A helical minibinder against a DUF192 domain-containing protein

The surface covered by the binder ran from a short helix across several strands and their adjoining loops, and combined exposed aromatic and aliphatic side chains with a scattering of arginines. It belonged to a DUF192 domain-containing protein from the Terrabacteria group, and the binder was a four-helix protein of 71 residues.

Target sequence: MADVRRVRNQTRGTVLAKRCHVARSLRDRTVGLLGRSSLPPGEGLWIERSPSIHMFFMRFAIDAVFVDGSGRVVRVVEHLRPWRIVAWARGARDCLELPAGSVGPTGTVVGDQLVLEPDPA

Starting binder sequence: QLPLPVIIALFALGKMDKKEVLKAAKAWMKEFGFDVSAADDVYEGMKEFLDTEDGEDYKENAEDIIENYLQ

Predicted complex (target, then binder):
Amino acid sequence: MADVRRVRNQTRGTVLAKRCHVARSLRDRTVGLLGRSSLPPGEGLWIERSPSIHMFFMRFAIDAVFVDGSGRVVRVVEHLRPWRIVAWARGARDCLELPAGSVGPTGTVVGDQLVLEPDPA
Amino acid sequence: QLPLPVIIALFALGKMDKKEVLKAAKAWMKEFGFDVSAADDVYEGMKEFLDTEDGEDYKENAEDIIENYLQ
């Protein structure tokens, strides 16, 4: 199994993703979710060193959470639609991509602290 | 190949012109299996973004964005 983490909102005590893959290499960070038809509930993609994402060639909408180097949320973008869209955040180091509509129920807002935890399996 | 966010940043800094952006975008599309006929749409989307308030902030931080991606 590749690097899989649980992403928890430590501030709120909620879970953003139960099985979040981490993209570290330039190729994995560039590919992201491209070529996929969906992202199942509970899954996520944490893209390291990605303060900006684009939606060109995406086939589905996502929620995006931008975090700084300590994992603190600096921007939340909900229902980011495919094509001709670029999202970014000043101060962001990484970006967490989630199924569209999944961030709202977690209560996640700017200033919250996220943590990546090892998968307890 | 350069990530598209890096191409956008270089274009915003005036370090790539339209011809260079299209060439780089097409190379990226070929590498990842996308139809290069969409390159004009990608270019126009980049321009549209950079005309927004978010895009102006992007330009002001373009060197940091490039550094973050490539380091």
């Amino acid at each position: 199994m590749a690097d899989v983490r649980r992403v928890r909102n430590q501030t709120r005590g909620t879970v953003l993703a139960k099985r979040c893959h981490v993209a570290r290499s330039l190729r994995d960070r560039t590919v992201g979710l491209l070529g996929r038809s969906s992202l199942p509930p509970g899954e996520g993609l944490w893209i390291e060193r990605s303060p900006s994402i684009h939606m060109f060639f995406m086939r589905f909408a996502i929620d995006a959470v931008f975090v700084d180097g300590s994992g603190r949320v600096v921007r939340v973008v909900e229902h980011l639609r495919p094509w001709r869209i670029v999202a970014w955040a000043r101060g962001a180091r990484d970006c967490l991509e989630l199924p569209a509509g999944s961030v709202g129920p977690t209560g996640t807002v700017v200033g919250d602290q996220l943590v990546l935890e090892p998968d307890p399996a | 190949q350069l990530p598209l966010p890096v191409i956008i940043a270089l274009f915003a800094l005036g370090k790539m012109d339209k011809k260079e952006v299209l060439k780089a975008a097409k190379a990226w599309m070929k590498e990842f299996g996308f139809d290069v006929s969409a390159a004009d749409d990608v270019y126009e989307g980049m321009k549209e973004f950079l005309d927004t308030e978010d895009g102006e902030d992007y330009k002001e931080n373009a060197e940091d964005i490039i550094e973050n991606y490539l380091q």

All structures and effects on binding were computed, and are plausible estimates rather than measurements. Each design was made from, and compared with, the best one so far, called the reference. Mutations always refer to the binder.

The first design, Y58F in helix 4, ranked level with the starting binder, which remained the reference. The tyrosine had rested against target S52 and W88, whereas phenylalanine touched only W88. The hydroxyl therefore appeared dispensable.

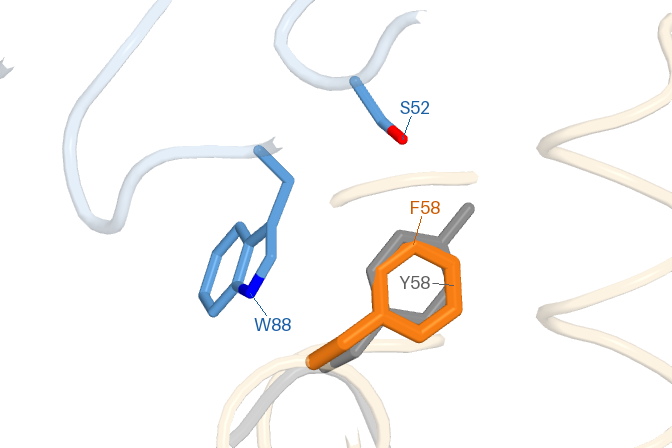
Y58F beside target S52 and W88, with the old side chain in gray, the new one in orange and target residues in blue. The close-ups each come from a single predicted structure, whose polar contacts are dashed; the text goes by what most predictions agree on, which may be fewer bonds.

Y69M, near the end of helix 4, ranked better and became the reference. Tyrosine had lain along target S50, P51 and S52, hydrogen bonding to S50 and the backbone of S52. Methionine kept only the contact with P51 and a main-chain hydrogen bond to target R29, while binder D54 engaged target W88 more fully. A slimmer, flexible side chain may have let the helix settle better, despite the lost hydrogen bonds.

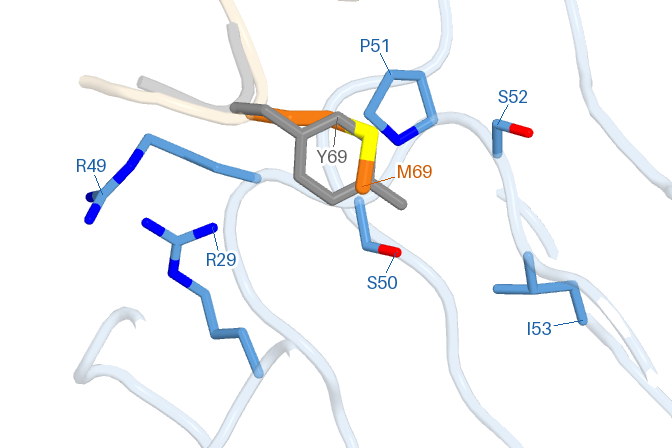
Y69M with target R29 and the stretch from R49 to I53.

E44D in helix 3 left the ranking essentially unchanged and was not kept. Neither acid made a lasting contact with the target, and some losses elsewhere, around target V86 and W88, carried no evident cost.

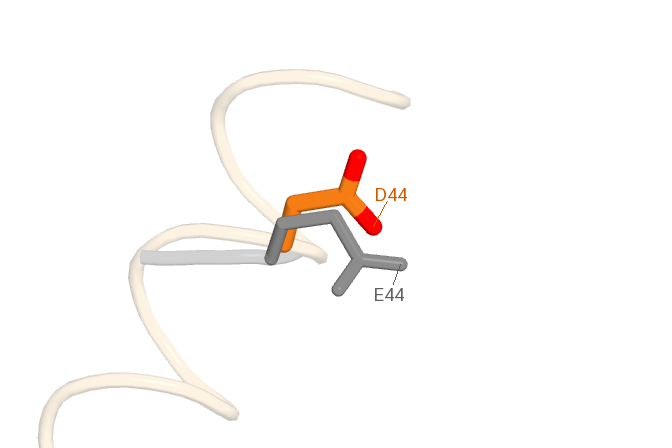
E44D, with no target residue near enough to be drawn.

N68R in helix 4 scored below the reference. Asparagine had touched target R49 and P51 and hydrogen bonded to the backbone of A92, and arginine preserved all of this except the contact with R49. Placing a positive charge near target R49 and R93 was probably unfavorable.

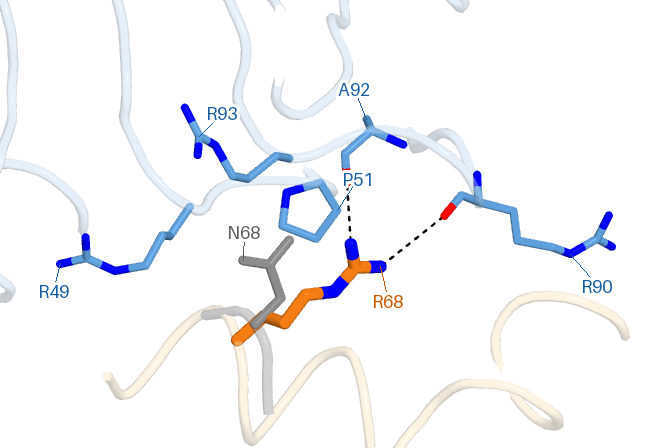
N68R among target R49, P51, R90, A92 and R93.

N68L, at the same position, scored on a par with the reference, so asparagine stayed. Leucine gave up the hydrogen bond to target A92 but lay against R49, P51 and R93, suggesting that nonpolar contact could make up for the bond.

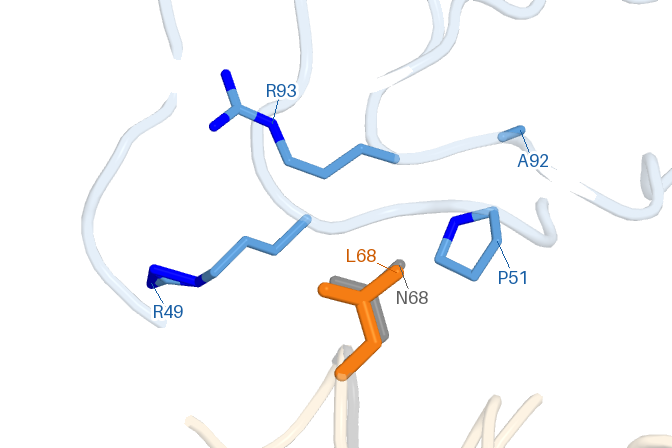
N68L with target R49, P51, A92 and R93.

The combination of Q1M, F34Q and D54E was predicted to bind far more weakly. Binder residue 1 stayed clear of the target, and loop residue 34 still touched target F57. In helix 4, E54 retained the salt bridge to target R75 but lost its main-chain hydrogen bond to W88, and binder I8 and V42 parted from target V86 and W83, respectively. The longer acid may have shifted the binder, but no single mutation could be blamed.

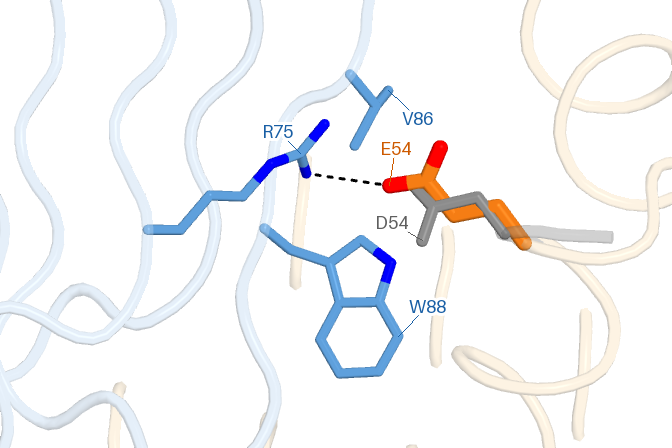
D54E with target R75, V86 and W88.

D54E together with N61H and N68D, all in helix 4, ranked worse. E54 again paired with target R75, although its hydrogen bonding to W88 changed. H61 reached target R90 as well as W88, while D68 kept P51 but lost R49 and the bond to the A92 backbone. Aspartate lacks the amide with which asparagine donates hydrogen bonds, which may have contributed, though its effect was not isolated.

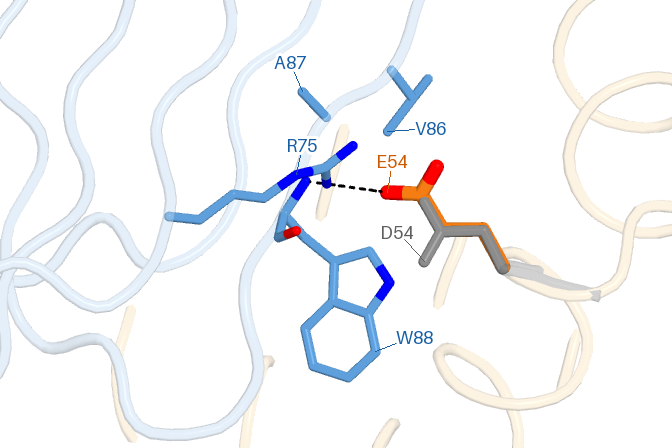
D54E beside target R75, V86, A87 and W88.

With F34I, in the loop after helix 2, the design was expected to be a weaker binder. Isoleucine kept the contact with target F57 and added W83, and binder F32 reached target G35. These added contacts did not explain the decline.

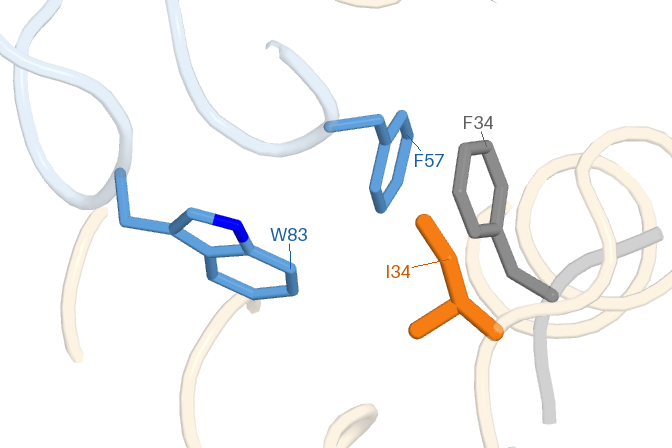
F34I with target F57 and W83.

A design carrying F49R, Y58R and M69I ranked far worse, and it could not be placed on the target with any confidence. In the reference, F49 had covered target V86 and W88, Y58 had met S52 and W88, and M69 had touched P51. Charged side chains probably suited this largely nonpolar, arginine-flanked patch poorly, although the share of each mutation remained unknown.

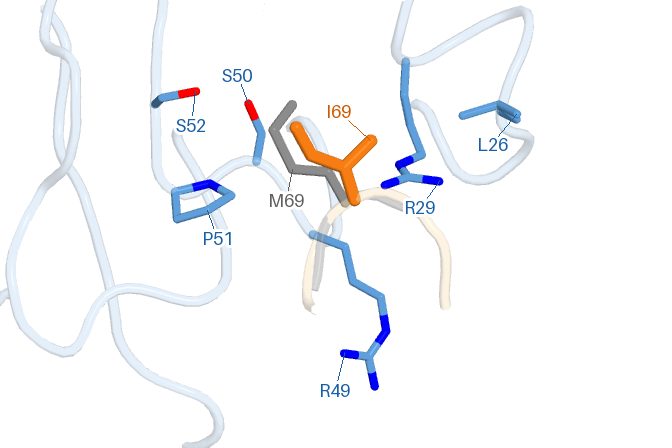
M69I with target L26, R29 and the stretch from R49 to S52.

A25I, F32V and Y58F together scored above the reference, and all three were carried forward. In helix 2, residue 25 made no stable target contact before or after. F32 had touched only target V31, whereas valine fitted against T30, V31 and L34, with binder W28 giving up L34. F58 kept target W88 and lost the hydrogen bond and packing with S52. The fit of valine against the target helix was a plausible source of the gain, but an effect of I25 within the binder, or of F58 in this setting, could not be excluded.

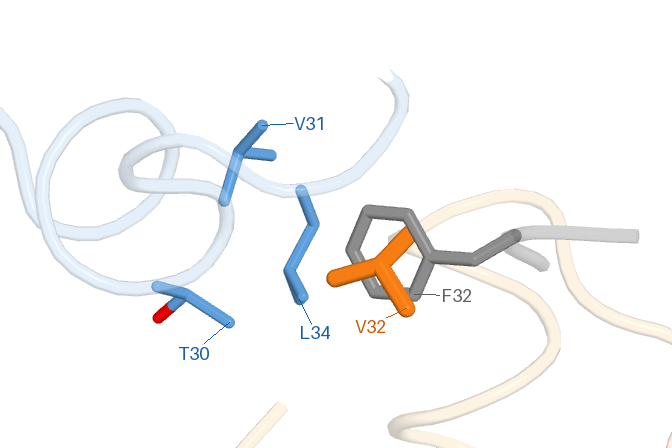
F32V with target T30, V31 and L34.

F34Y ranked about the same as this new reference and was set aside. The ring still lay against target L34 and F57, and a new hydrogen bond to the backbone of G35 brought no evident benefit, perhaps because it merely replaced bonds to water.

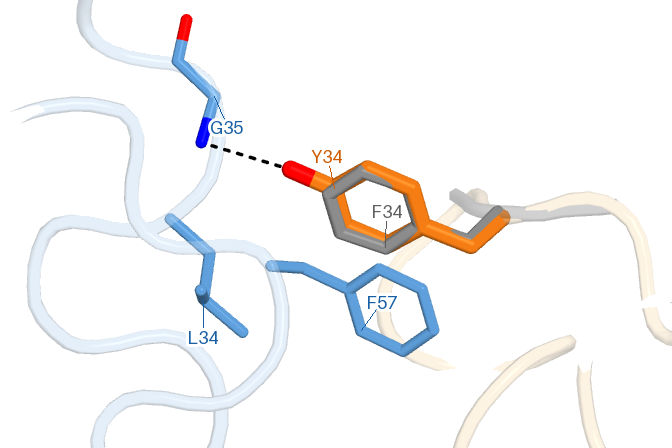
F34Y with target L34, G35 and F57.

F34Q on its own was predicted to bind more tightly, and it became the reference. Glutamine stayed against target F57 and let go of L34, so the contacts offered no clear reason. A flexible polar residue may simply have suited this loop better than a ring or a branched isoleucine. The mutation had earlier accompanied Q1M and D54E in a much poorer design, which showed how little a combined result can say about one member.

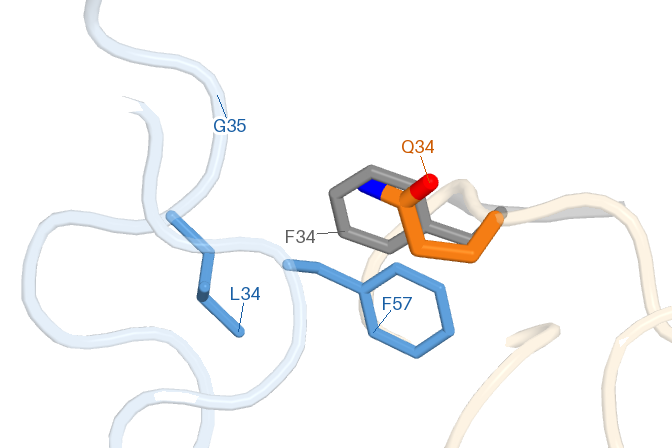
F34Q beside target L34, G35 and F57.

M69Y, which restored the starting residue, scored far below the reference. Tyrosine recovered its hydrogen bonds to target S50 and the S52 backbone while keeping the contacts with R29 and P51. Methionine had now been preferred in two backgrounds, suggesting that accommodating the ring cost more than its bonds returned.

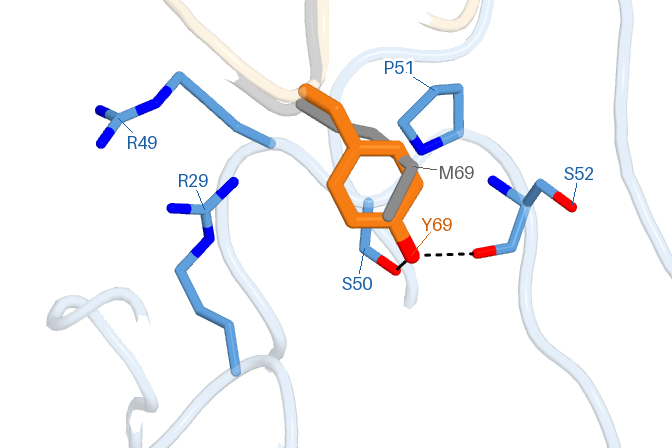
M69Y with target R29, R49, S50, P51 and S52.

P5M in helix 1 ranked worse. Proline had sat against target S52 and H54, and methionine extended this to I53 and V86. The wider reach did not account for the result, but proline's rigid ring may have helped to shape the start of the helix.

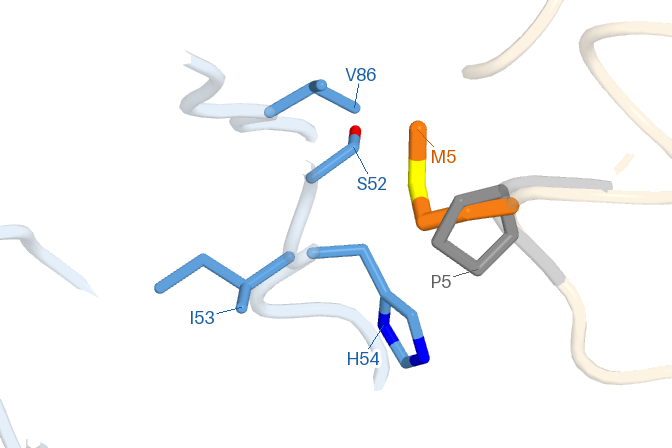
P5M with target S52, I53, H54 and V86.

E44D, tried again on the current reference, made no appreciable difference to the ranking, and glutamate was retained. It had only grazed target R84, and the shorter aspartate made no lasting contact, consistent with a peripheral position.

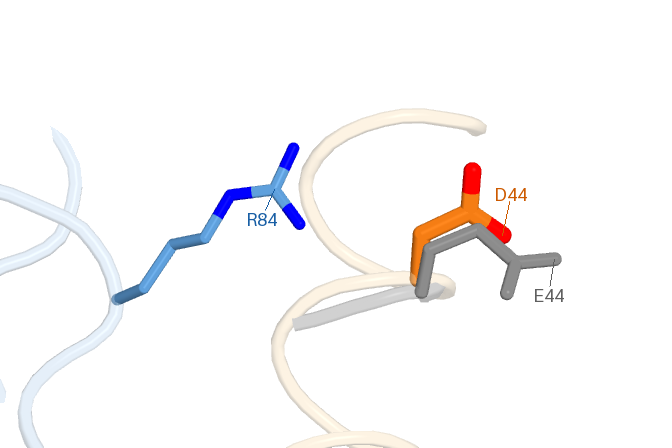
E44D near target R84.

The I65H design was expected to be a weaker binder. At this helix 4 position both side chains touched target P51 and W88, and binder D54 even gained contact with W88. The polar imidazole was presumably a poorer partner for these rings than an aliphatic side chain.

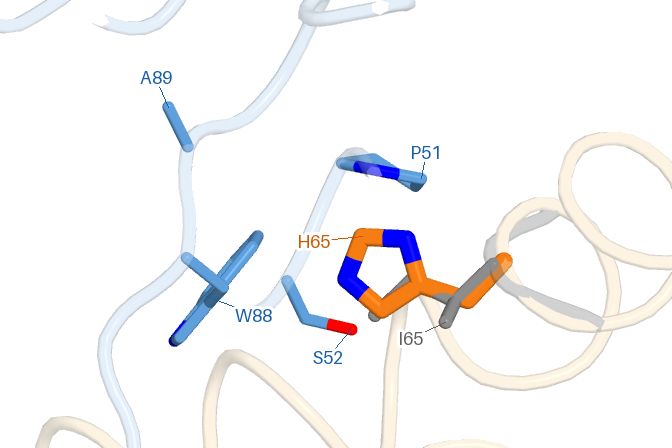
I65H with target P51, S52, W88 and A89.

F58Q was predicted to bind far more weakly. Glutamine still reached target W88 and added a hydrogen bond to S52. Since tyrosine and phenylalanine had been interchangeable here, the likely loss was the broad aromatic surface against the tryptophan.

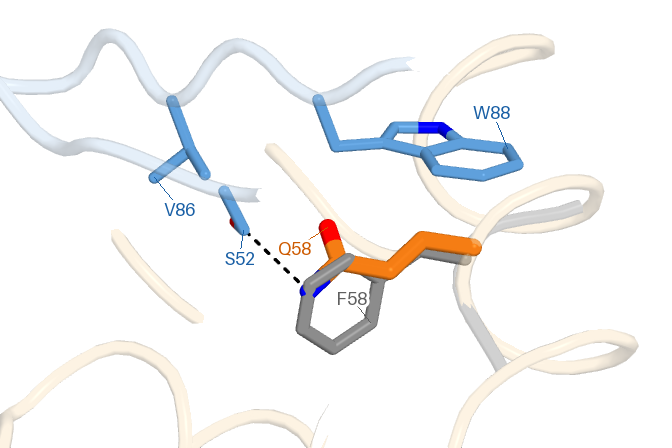
F58Q with target S52, V86 and W88.

W28L in helix 2 ranked far worse. Tryptophan had rested on target H54 and F57, whereas leucine only brushed T30. Binder V32 also lost target T30, and binder A38 lost F57, so the large indole seemed both to fill this part of the interface and to position its neighbors.

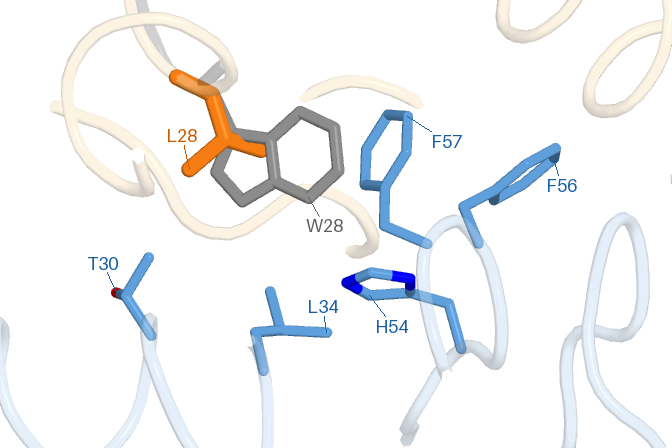
W28L with target T30, L34, H54, F56 and F57.

F49Y in helix 3 scored level with the reference and was not adopted. Either ring lay against target V86, and the hydroxyl found no hydrogen-bonding partner on the target.

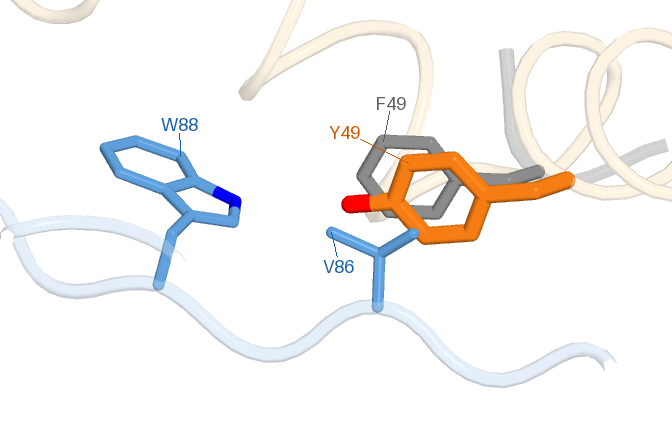
F49Y with target V86 and W88.

The best design overall was thus the one produced by the single F34Q mutation, which carried A25I, F32V, F34Q, Y58F and Y69M relative to the start. It ranked far better than the starting binder, and its interface was predicted with confidence.

Final binder sequence: QLPLPVIIALFALGKMDKKEVLKAIKAWMKEVGQDVSAADDVYEGMKEFLDTEDGEDFKENAEDIIENMLQ

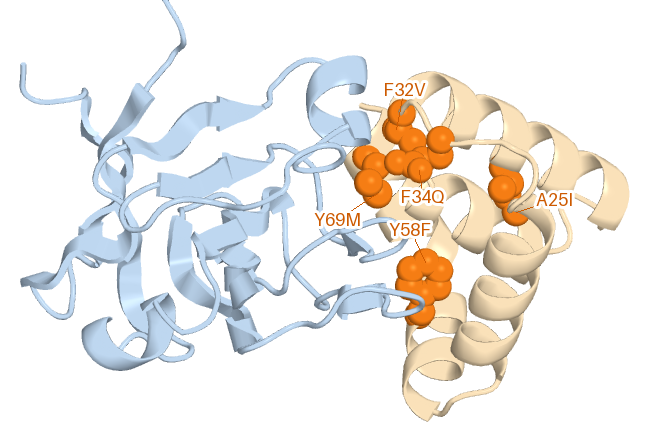
The whole final complex, with the target in pale blue, the binder in pale orange and the side chains that differ from the start as orange spheres.

Taken together, the predictions favored a binder that covered two largely nonpolar patches. Around target H54, F56 and F57, they preferred tryptophan at binder position 28 and proline at 5, alongside the untested L4, M29, A38 and V42. Around target P51, V86 and W88, they favored an aromatic ring at binder position 58, an aliphatic residue at 65 and methionine over tyrosine at 69, and accepted either phenylalanine or tyrosine at 49. Glutamine was the best residue tried at 34, while valine at 32, against the target helix, was supported only as part of a combination. Position 68 accepted asparagine or leucine, and position 44 either acid.

The predictions disfavored replacing W28 with a smaller leucine, putting polar side chains at 58 or 65, isoleucine at 34, and arginine at 68 among the target's own arginines. Arginine at 49 and glutamate at 54 were suspect, but had been seen only in combinations. Added hydrogen bonds or contacts were no reliable guide to tighter predicted binding, which seemed to depend more on well-fitted nonpolar side chains against the target's exposed rings.